# Side-chain replacements in a nanobody directed at cotton auxin-induced protein 15A

The target was auxin-induced protein 15A from Gossypium (cotton), and the sequence studied may represent one domain of it.

Target sequence: MSYDDEEGLPLDVPKGHFVVYVGENRSRYIVPISFLSRPEFQSLLHQAEEEFGFDHERGLTIPCEEVVFQSLTSMLR

The binder was a 126-residue nanobody (VHH) with this starting sequence: QVQLVESGGGLVQAGDSLRLSCAASGRTSSVNYMAWFRQAPGKEREFVAAISSSDGSTYYADSVRGRFTISKDNAKNTVNLRMNSLKSEDTAIYYCAALKIPLPVLLREPELYNYWGQGTQVTVSS

A model of the two together, with the target as the first chain:
């Protein structure tokens, strides 16, 4: 739907994936939905909820350092 | 399977109110959130409001907070969106959606929603 439509923004998100933003620079990452079952990733989502609550105005923000996120997600693959 | 059917859309003037309804049927016990999204021409589908099936907590996009109210009727298995003080920028197709994941931080992510209705058009003329 909105992610597969011909919208003005170039959202190239494959099926079975979603977008998160990481760190102070809010760097954009596309992650597979399968990560939602992984305890390590769930921990990051709980941190996001604790820090930002529901108020993710411009997408889901993960408050960890970008290099930590990259290391964690590499391990989950 | 869960089926969702929206109703209540239409053409109204700015400042008017509308009430959308979403009838849910099927295996609704597995659903943790019911939500409304909307999509205007040329825009991404955006989150509007959600309500928790377990405790009735409500969640709103900033653009509608204070004007829209989401509620549910457990006896009729329906979710309603009362839209007050409508503006031309509220013009969109409104979609009802259901999410099985019990994490409210994910409510704004449309690709994570498991079930969707067909949509109902709301047009607000100035």
């Amino acid at each position: 739907m909105s992610y597969d439509d011909e919208e003005g923004l170039p959202l190239d998100v494959p099926k079975g994936h979603f977008v998160v933003y990481v760190g102070e620079n809010r760097s954009r990452y596309i992650v597979p939905i399968s990560f939602l079952s992984r305890p390590e990733f769930q921990s990051l989502l709980h941190q996001a909820e604790e820090e930002f609550g529901f108020d993710h105005e411009r997408g889901l923000t993960i408050p960890c350092e970008e290099v930590v996120f990259q290391s964690l997600t590499s391990m989950l693959r | 399977q869960v089926q969702l059917v929206e109703s209540g859309g239409g053409l109204v003037q700015a400042g008017d109110s509308l009430r959308l309804s979403c009838a849910a049927s099927g295996r609704t016990s597995s659903v943790n959130y019911m939500a409304w999204f909307r999509q205007a021409p040329g825009k991404e589908r955006e989150f509007v409001a959600a309500i928790s099936s377990s405790d009735g907590s409500t969640y709103y996009a900033d653009s509608v907070r204070g004007r829209f109210t989401i509620s549910k009727d457990n006896a009729k298995n329906t979710v309603n969106l009362r839209m007050n003080s409508l503006k031309s920028e509220d013009t969109a197709i409104y979609y009802c959606a259901a999410l099985k994941i019990p994490l409210p931080v994910l409510l704004r992510e449309p690709e994570l929603y498991n079930y969707w209705g067909q949509g109902t058009q709301v047009t607000v003329s100035s």

Residues were numbered sequentially along each chain, not by an antibody scheme. The target site comprised helical residues (including I33, L36, Q42, L45, H46 and E49), strand residues (H17, F18 and L60) and loops, among them the stretch from G53 to E57. All structures and effects on binding described here were computed, not measured.

Each variant was made from and compared with the parent, the best design up to that point. The first parent, the starting design, could not be placed confidently on the target.

1. The first variant changed Y to D at position 59 in CDR2 and, in CDR3, L to N at position 107 and E to Q at position 111. The original residues had no assignable contacts. Together, the replacements were predicted to be detrimental to binding. The variant also lacked a reliable pose, so no contact explained the result.

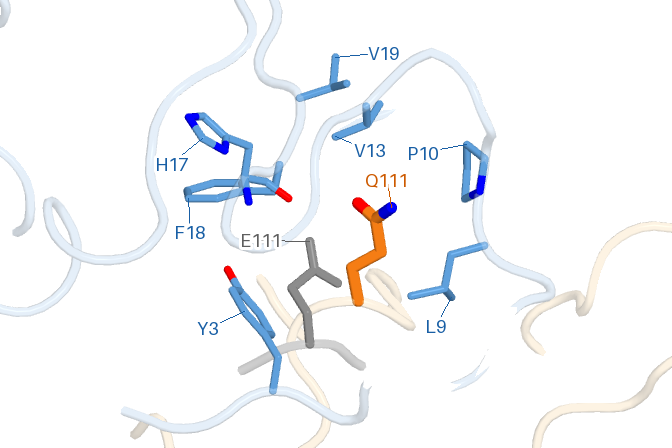
E to Q at binder position 111, with the old side chain in gray, the new one in orange and target residues, including L9, H17 and F18, in blue. Dashes in these pictures mark polar contacts in a single prediction; the text goes by what most predictions agree on, which may be fewer bonds.

2. In CDR3, L was changed to V at position 112, whose contacts were likewise unknown. The binder bearing this replacement performed like the parent in the prediction and was not retained. The valine was modelled against target L36, a nonpolar pairing that brought no evident advantage here.

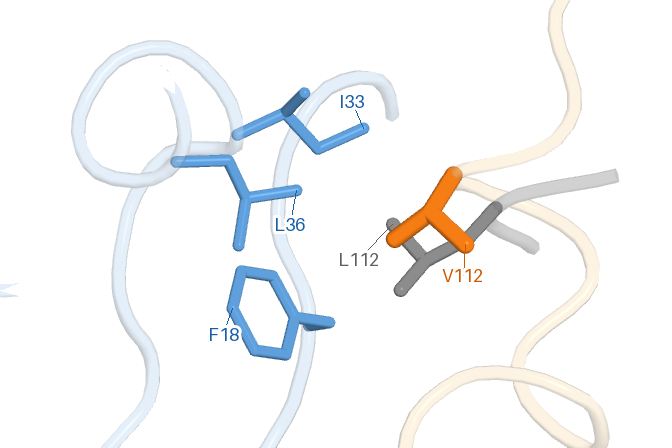
L to V at position 112, with target F18, I33 and L36.

3. This variant combined Y to V at position 59, L to V at position 107 and E to W at position 109, none of which had known partners. The central finding was a weaker predicted interaction. With neither design confidently placed, the cause remained unclear.

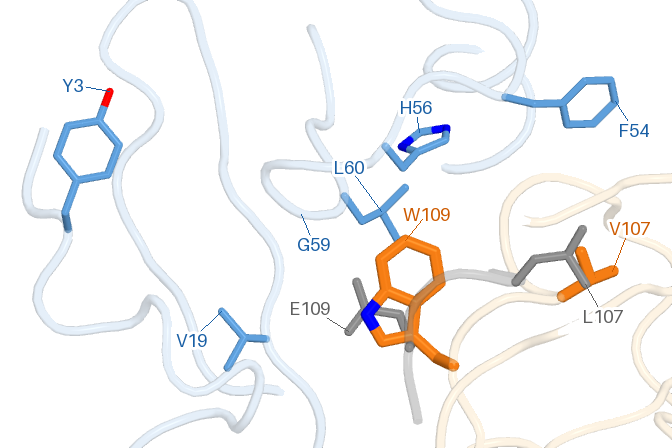
E to W at position 109 and L to V at position 107, with target residues including F54, H56 and L60.

4. Modelled next was L to F at position 103, another CDR3 residue without defined contacts. It appeared to enhance binding, and the variant became the parent. The complex now had a confident pose, with binder F103 lying against target Q42 and L45. The larger, flat ring probably covered this helical surface better than leucine.

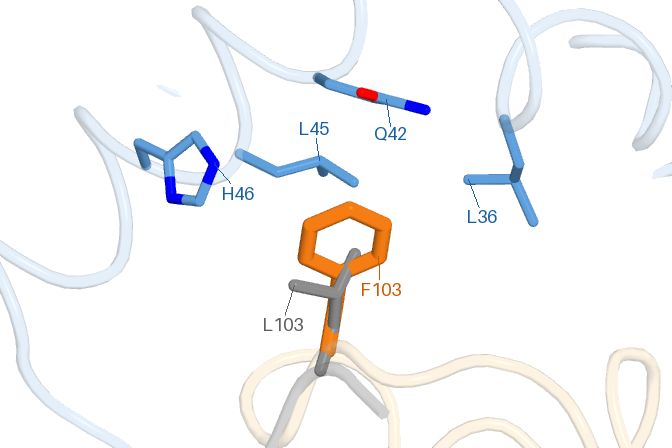
L to F at position 103, with target L36, Q42, L45 and H46.

5. Y to H at position 59 was paired with L to P at position 112. The tyrosine had touched target F54, and the leucine target F18, I33 and L36. The pair was predicted to be detrimental, and the pose became uncertain. Proline may have distorted CDR3, or histidine may have suited the target's phenyl ring less well.

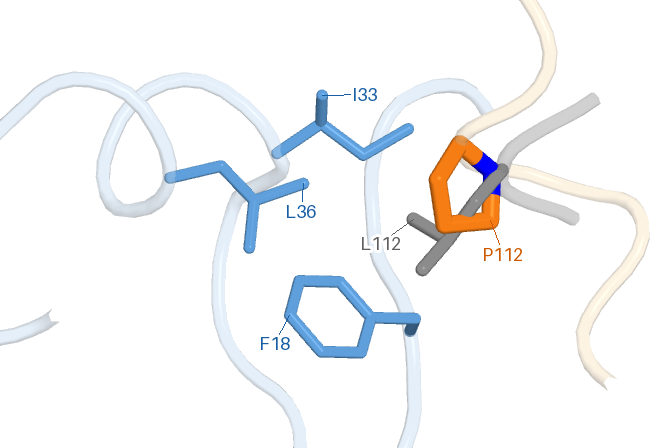
L to P at position 112, with target F18, I33 and L36.

6. P was changed to D at position 102, a CDR3 residue with no consistent target contact. The resulting binder was predicted to perform like the parent and was not kept. Aspartate also found no steady partner, suggesting that this position lay outside the contact surface.

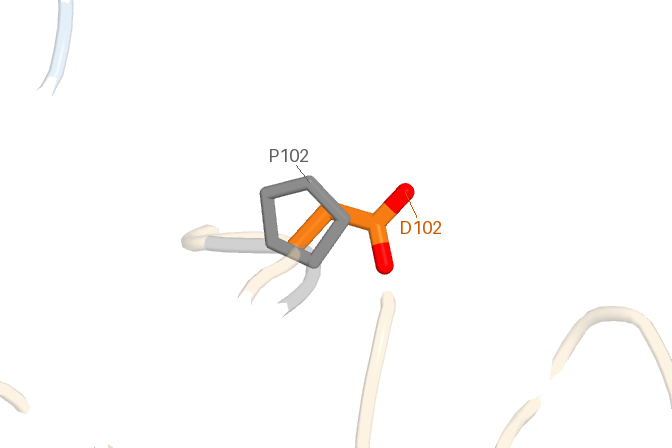
P to D at position 102, with no target residue near enough to be drawn.

7. R was changed to S at position 108 in CDR3. The arginine had formed a salt bridge with target D55 and rested against H56 and E57 in the same loop. The replacement weakened the computed interaction and left no reliable pose. Short, uncharged serine presumably could neither reach this acidic loop nor complement its charge.

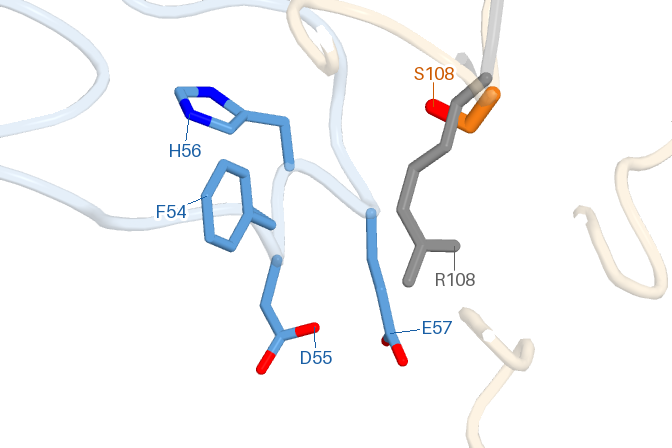
R to S at position 108, laid onto the parent's pose, with target F54, D55, H56 and E57.

8. This variant changed Y to F at position 59, F to W at position 103 and V to L at position 105. On the target, the tyrosine had contacted F54, the phenylalanine Q42 and L45, and the valine L45, E49, H56 and L60. As modelled, the combination appeared to impair binding, and the binder could no longer be placed with confidence. Enlarging two interface side chains may have crowded CDR3, although no replacement was isolated.

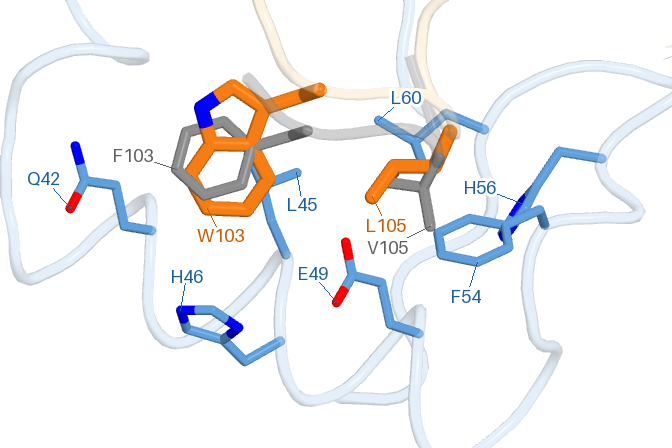
V to L at position 105 and F to W at position 103, with target residues including Q42, L45, E49 and L60.

9. R to Q at position 108 accompanied L to W at position 112. The arginine had paired with target D55, while the leucine had met target F18, I33 and L36. These replacements were predicted to be strongly detrimental, and no dependable pose emerged. Loss of the positive charge and the bulk of tryptophan were both plausible causes.

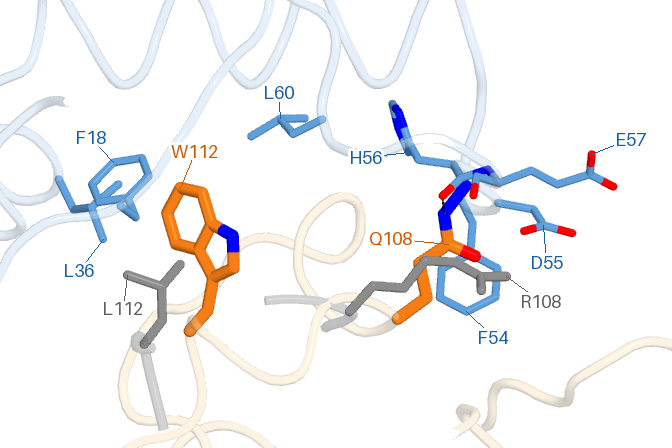
R to Q at position 108 and L to W at position 112, with target residues including F18, L36, D55 and E57.

10. R was changed to K at position 108, where arginine had engaged target D55, H56 and E57. The lysine-bearing binder roughly matched the parent in predicted binding, and arginine was retained. Lysine kept the salt bridge to target D55 and touched target F54, which gained contacts with binder F47 and L107 but lost one with binder P104. Set beside serine, this suggested that a long, positive side chain was the important feature.

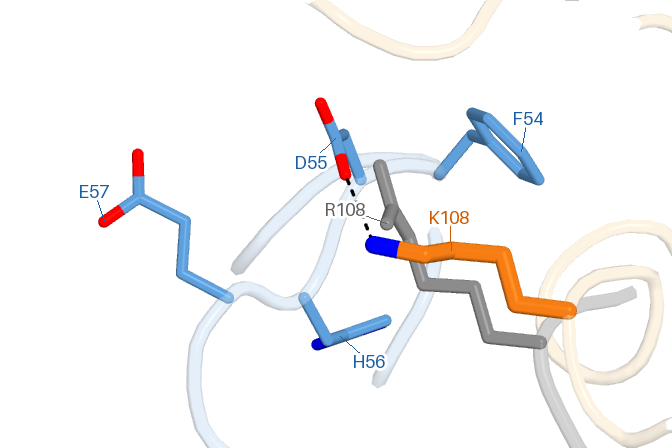
R to K at position 108, with target F54, D55, H56 and E57.

11. F was changed to N at position 103, where the ring had rested on target Q42 and L45. The effect was to weaken the predicted interaction, and the pose lost its definition. A small polar amide probably could not supply the nonpolar surface of phenylalanine.

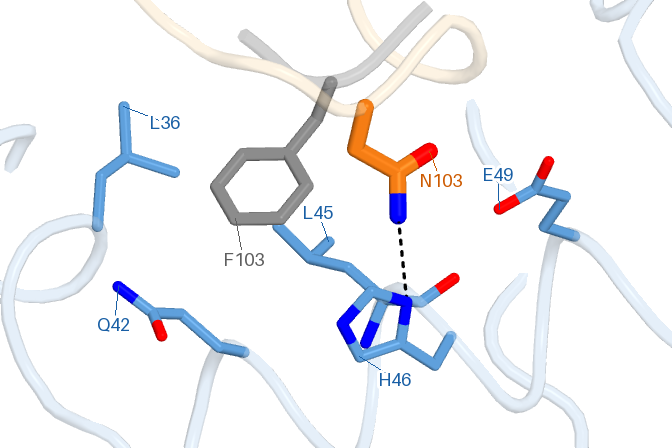
F to N at position 103, with target residues including Q42, L45 and H46.

12. This variant changed E to I at position 109 and E to Q at position 111. The first glutamate had hydrogen-bonded to the backbone of target L60, and the second had lain against target F18. In the model, the pair appeared to enhance binding greatly, and the variant became the parent. Binder I109 packed against target F18 and L60, binder Q111 met target L9, and binder R45 gained a backbone-to-backbone hydrogen bond with target G8. Removing two charges from a largely hydrophobic surface probably helped, although neither replacement could be credited alone.

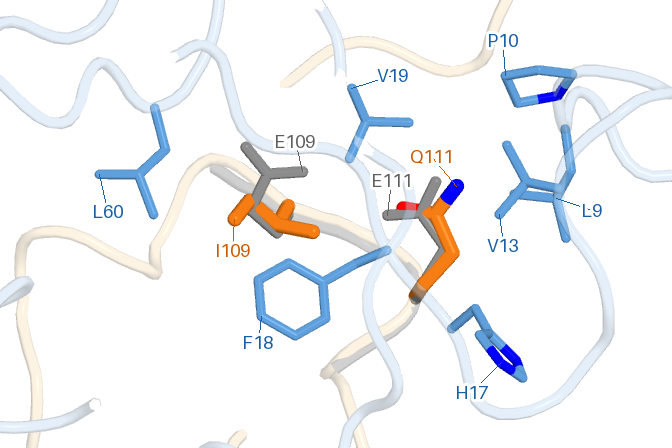
E to Q at position 111 and E to I at position 109, with target residues including L9, F18 and L60.

13. L was changed to R at position 112, which had contacted target F18, I33 and L36. Applied to this parent, the replacement was predicted to be highly detrimental, and confidence in the pose was lost. The hydrophobic patch presumably could not accommodate a long, charged side chain.

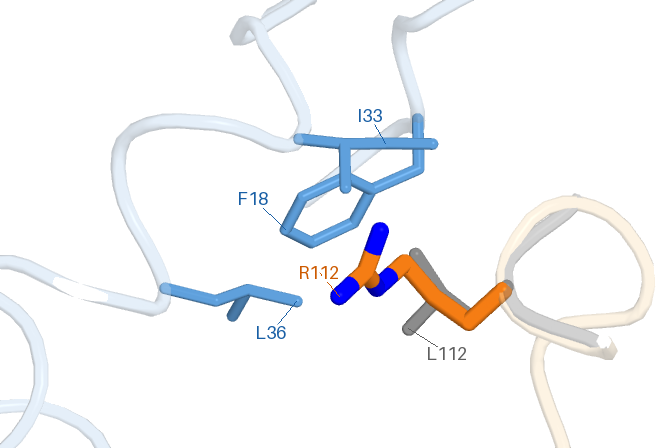
L to R at position 112, laid onto the parent's pose, with target F18, I33 and L36.

14. V was changed to T at position 105, where valine had touched target L45, E49, F54, H56 and L60. This binder underperformed the parent in the prediction. Of those target residues, threonine retained only E49 and F54. Because the two side chains are similar in shape, the likely cause was a hydroxyl replacing a methyl near the target's leucines.

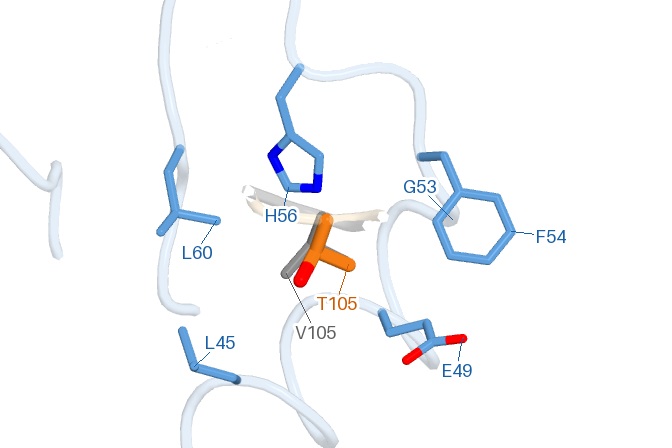
V to T at position 105, with target residues including L45, E49, F54 and L60.

15. In CDR2, S was changed to R at position 57, which had made no persistent contact. The replacement left the predicted interaction essentially unchanged and was not carried forward. Arginine reached target F54, but this extra contact apparently added little by itself.

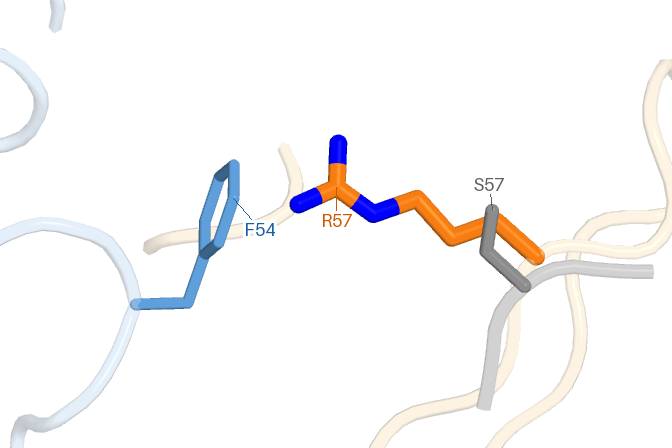
S to R at position 57, with target F54.

16. This variant combined V to I at position 105, R to Y at position 108 and L to M at position 112. On the target, valine had occupied the surface around L45 and L60, arginine had formed salt bridges with D55 and E57, and leucine had met F18, I33 and L36. The modelled combination appeared to impair binding severely. Isoleucine touched target A48, E49 and L60, tyrosine touched only target H56, and methionine kept leucine's partners. The bond between binder R45 and target G8 also disappeared. The lost salt bridges probably contributed, though their share could not be separated.

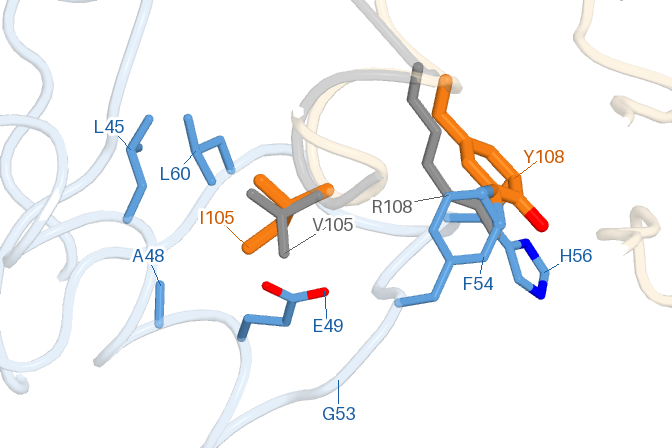
V to I at position 105 and R to Y at position 108, with target residues including A48, E49, H56 and L60.

17. The replacements here were P to V at position 104, V to H at position 105 and Q to A at position 111. On the target, proline had touched F54, valine the surface around L45 and L60, and glutamine L9. The set was predicted to be markedly detrimental. The pose shifted, with the new valine on target E49 and F54, histidine on target A48, E49 and L60, and alanine only grazing target H17 and I33. Although new packing arose elsewhere, hydrogen bonds from binder R45 to target G8 and from binder D62 to target E57 were lost. A bulkier, polar histidine or the loss of proline's rigidity may have displaced the loop.

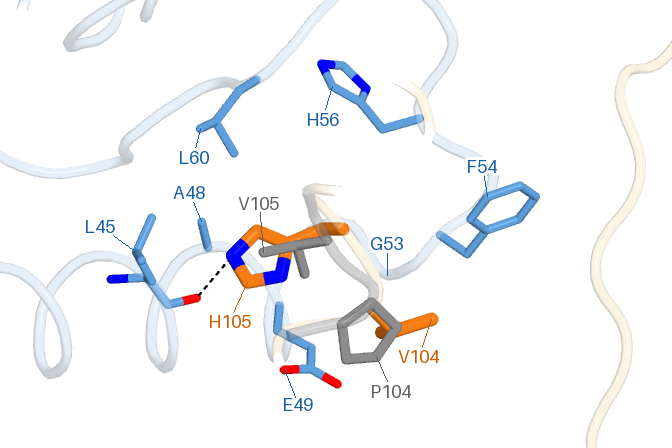
V to H at position 105 and P to V at position 104, with target residues including A48, E49, F54 and L60.

18. L was changed to V at position 112, where leucine had lain against target F18, I33 and L36. This binder was predicted to outperform the parent and replaced it. Valine kept target F18 and L36, binder R65 gained a salt bridge with target D55, and binder Y59 lost contact with target F54. The smaller side chain may have let the binder settle differently. The same replacement had been neutral in variant 2, so its value apparently depended on the changes adopted since.

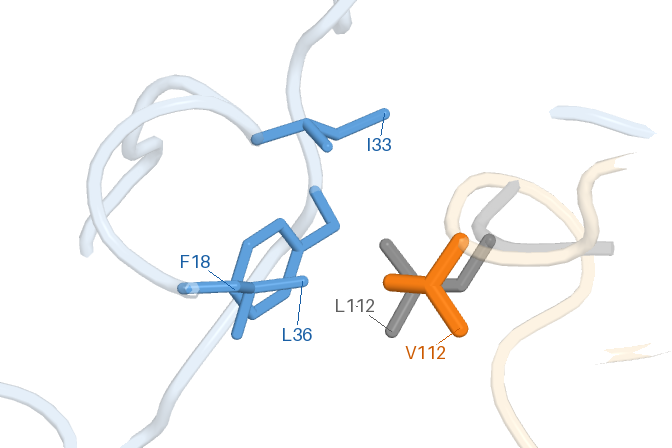
L to V at position 112, with target F18, I33 and L36.

19. This variant changed M to V at position 34 in CDR1, S to R at position 57 and I to F at position 101 in CDR3. Only the isoleucine had had a steady partner, target L36. Together, the replacements strengthened the predicted interaction and were retained. Binder F101 lay on target L36, binder R57 reached target F54, and binder V34 made no lasting contact. Target F54 regained binder Y59 but lost binder V105, while binder R108 left target H56. Since the arginine alone had been neutral in an earlier parent, broader packing by phenylalanine or an indirect effect of valine was plausible, but neither was isolated.

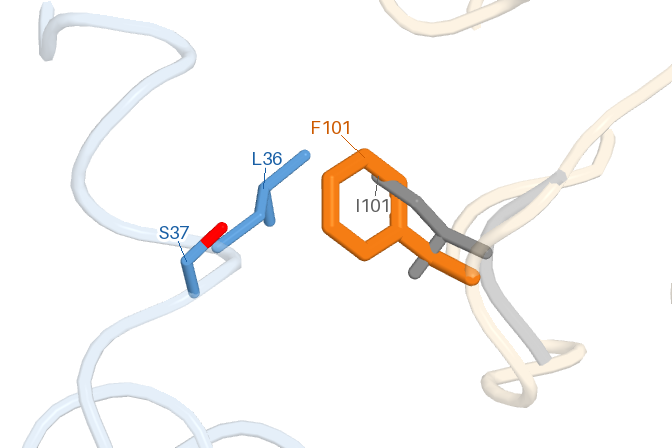
I to F at position 101, with target L36 and S37.

Variant 19 was the best design overall and was predicted to bind far better than the starting nanobody. It differed from the start in carrying V34, R57, F101, F103, I109, Q111 and V112.

Final sequence: QVQLVESGGGLVQAGDSLRLSCAASGRTSSVNYVAWFRQAPGKEREFVAAISSSDGRTYYADSVRGRFTISKDNAKNTVNLRMNSLKSEDTAIYYCAALKFPFPVLLRIPQVYNYWGQGTQVTVSS

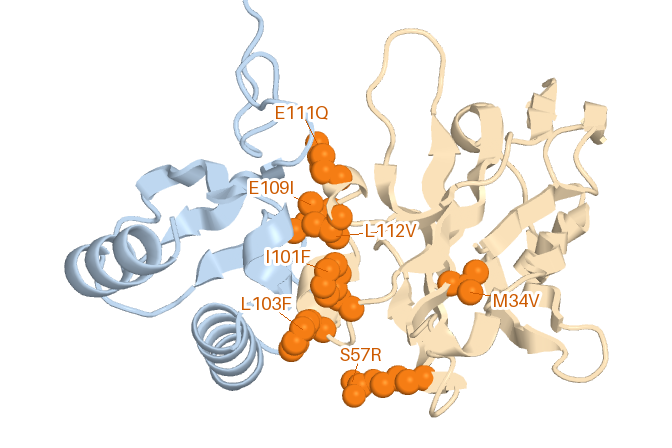
The whole final complex, with the target in pale blue, the binder in pale orange and side chains that differ from the start as orange spheres.

For this target, the predictions favored a largely hydrophobic CDR3 spanning the helical surface and neighboring strands. Binder position 103 did best with phenylalanine, against target Q42, L45 and H46, and position 105 with valine, near target L45 and L60. Position 112 suited a compact aliphatic residue against target F18 and L36. Binder I109 and F101 extended this nonpolar face, although each was adopted alongside other replacements.

At the target's acidic loop, the predictions favored arginine or lysine at binder position 108, paired with target D55. Binder R65 shared that partner, while binder R57, Y59 and P104 gathered around target F54. The predictions disfavored polar residues at binder positions 103 and 105, arginine at 112 and loss of the positive charge at 108. Less directly, the combined variants argued against keeping both glutamates at 109 and 111, and against larger side chains at 103, 105 and 112.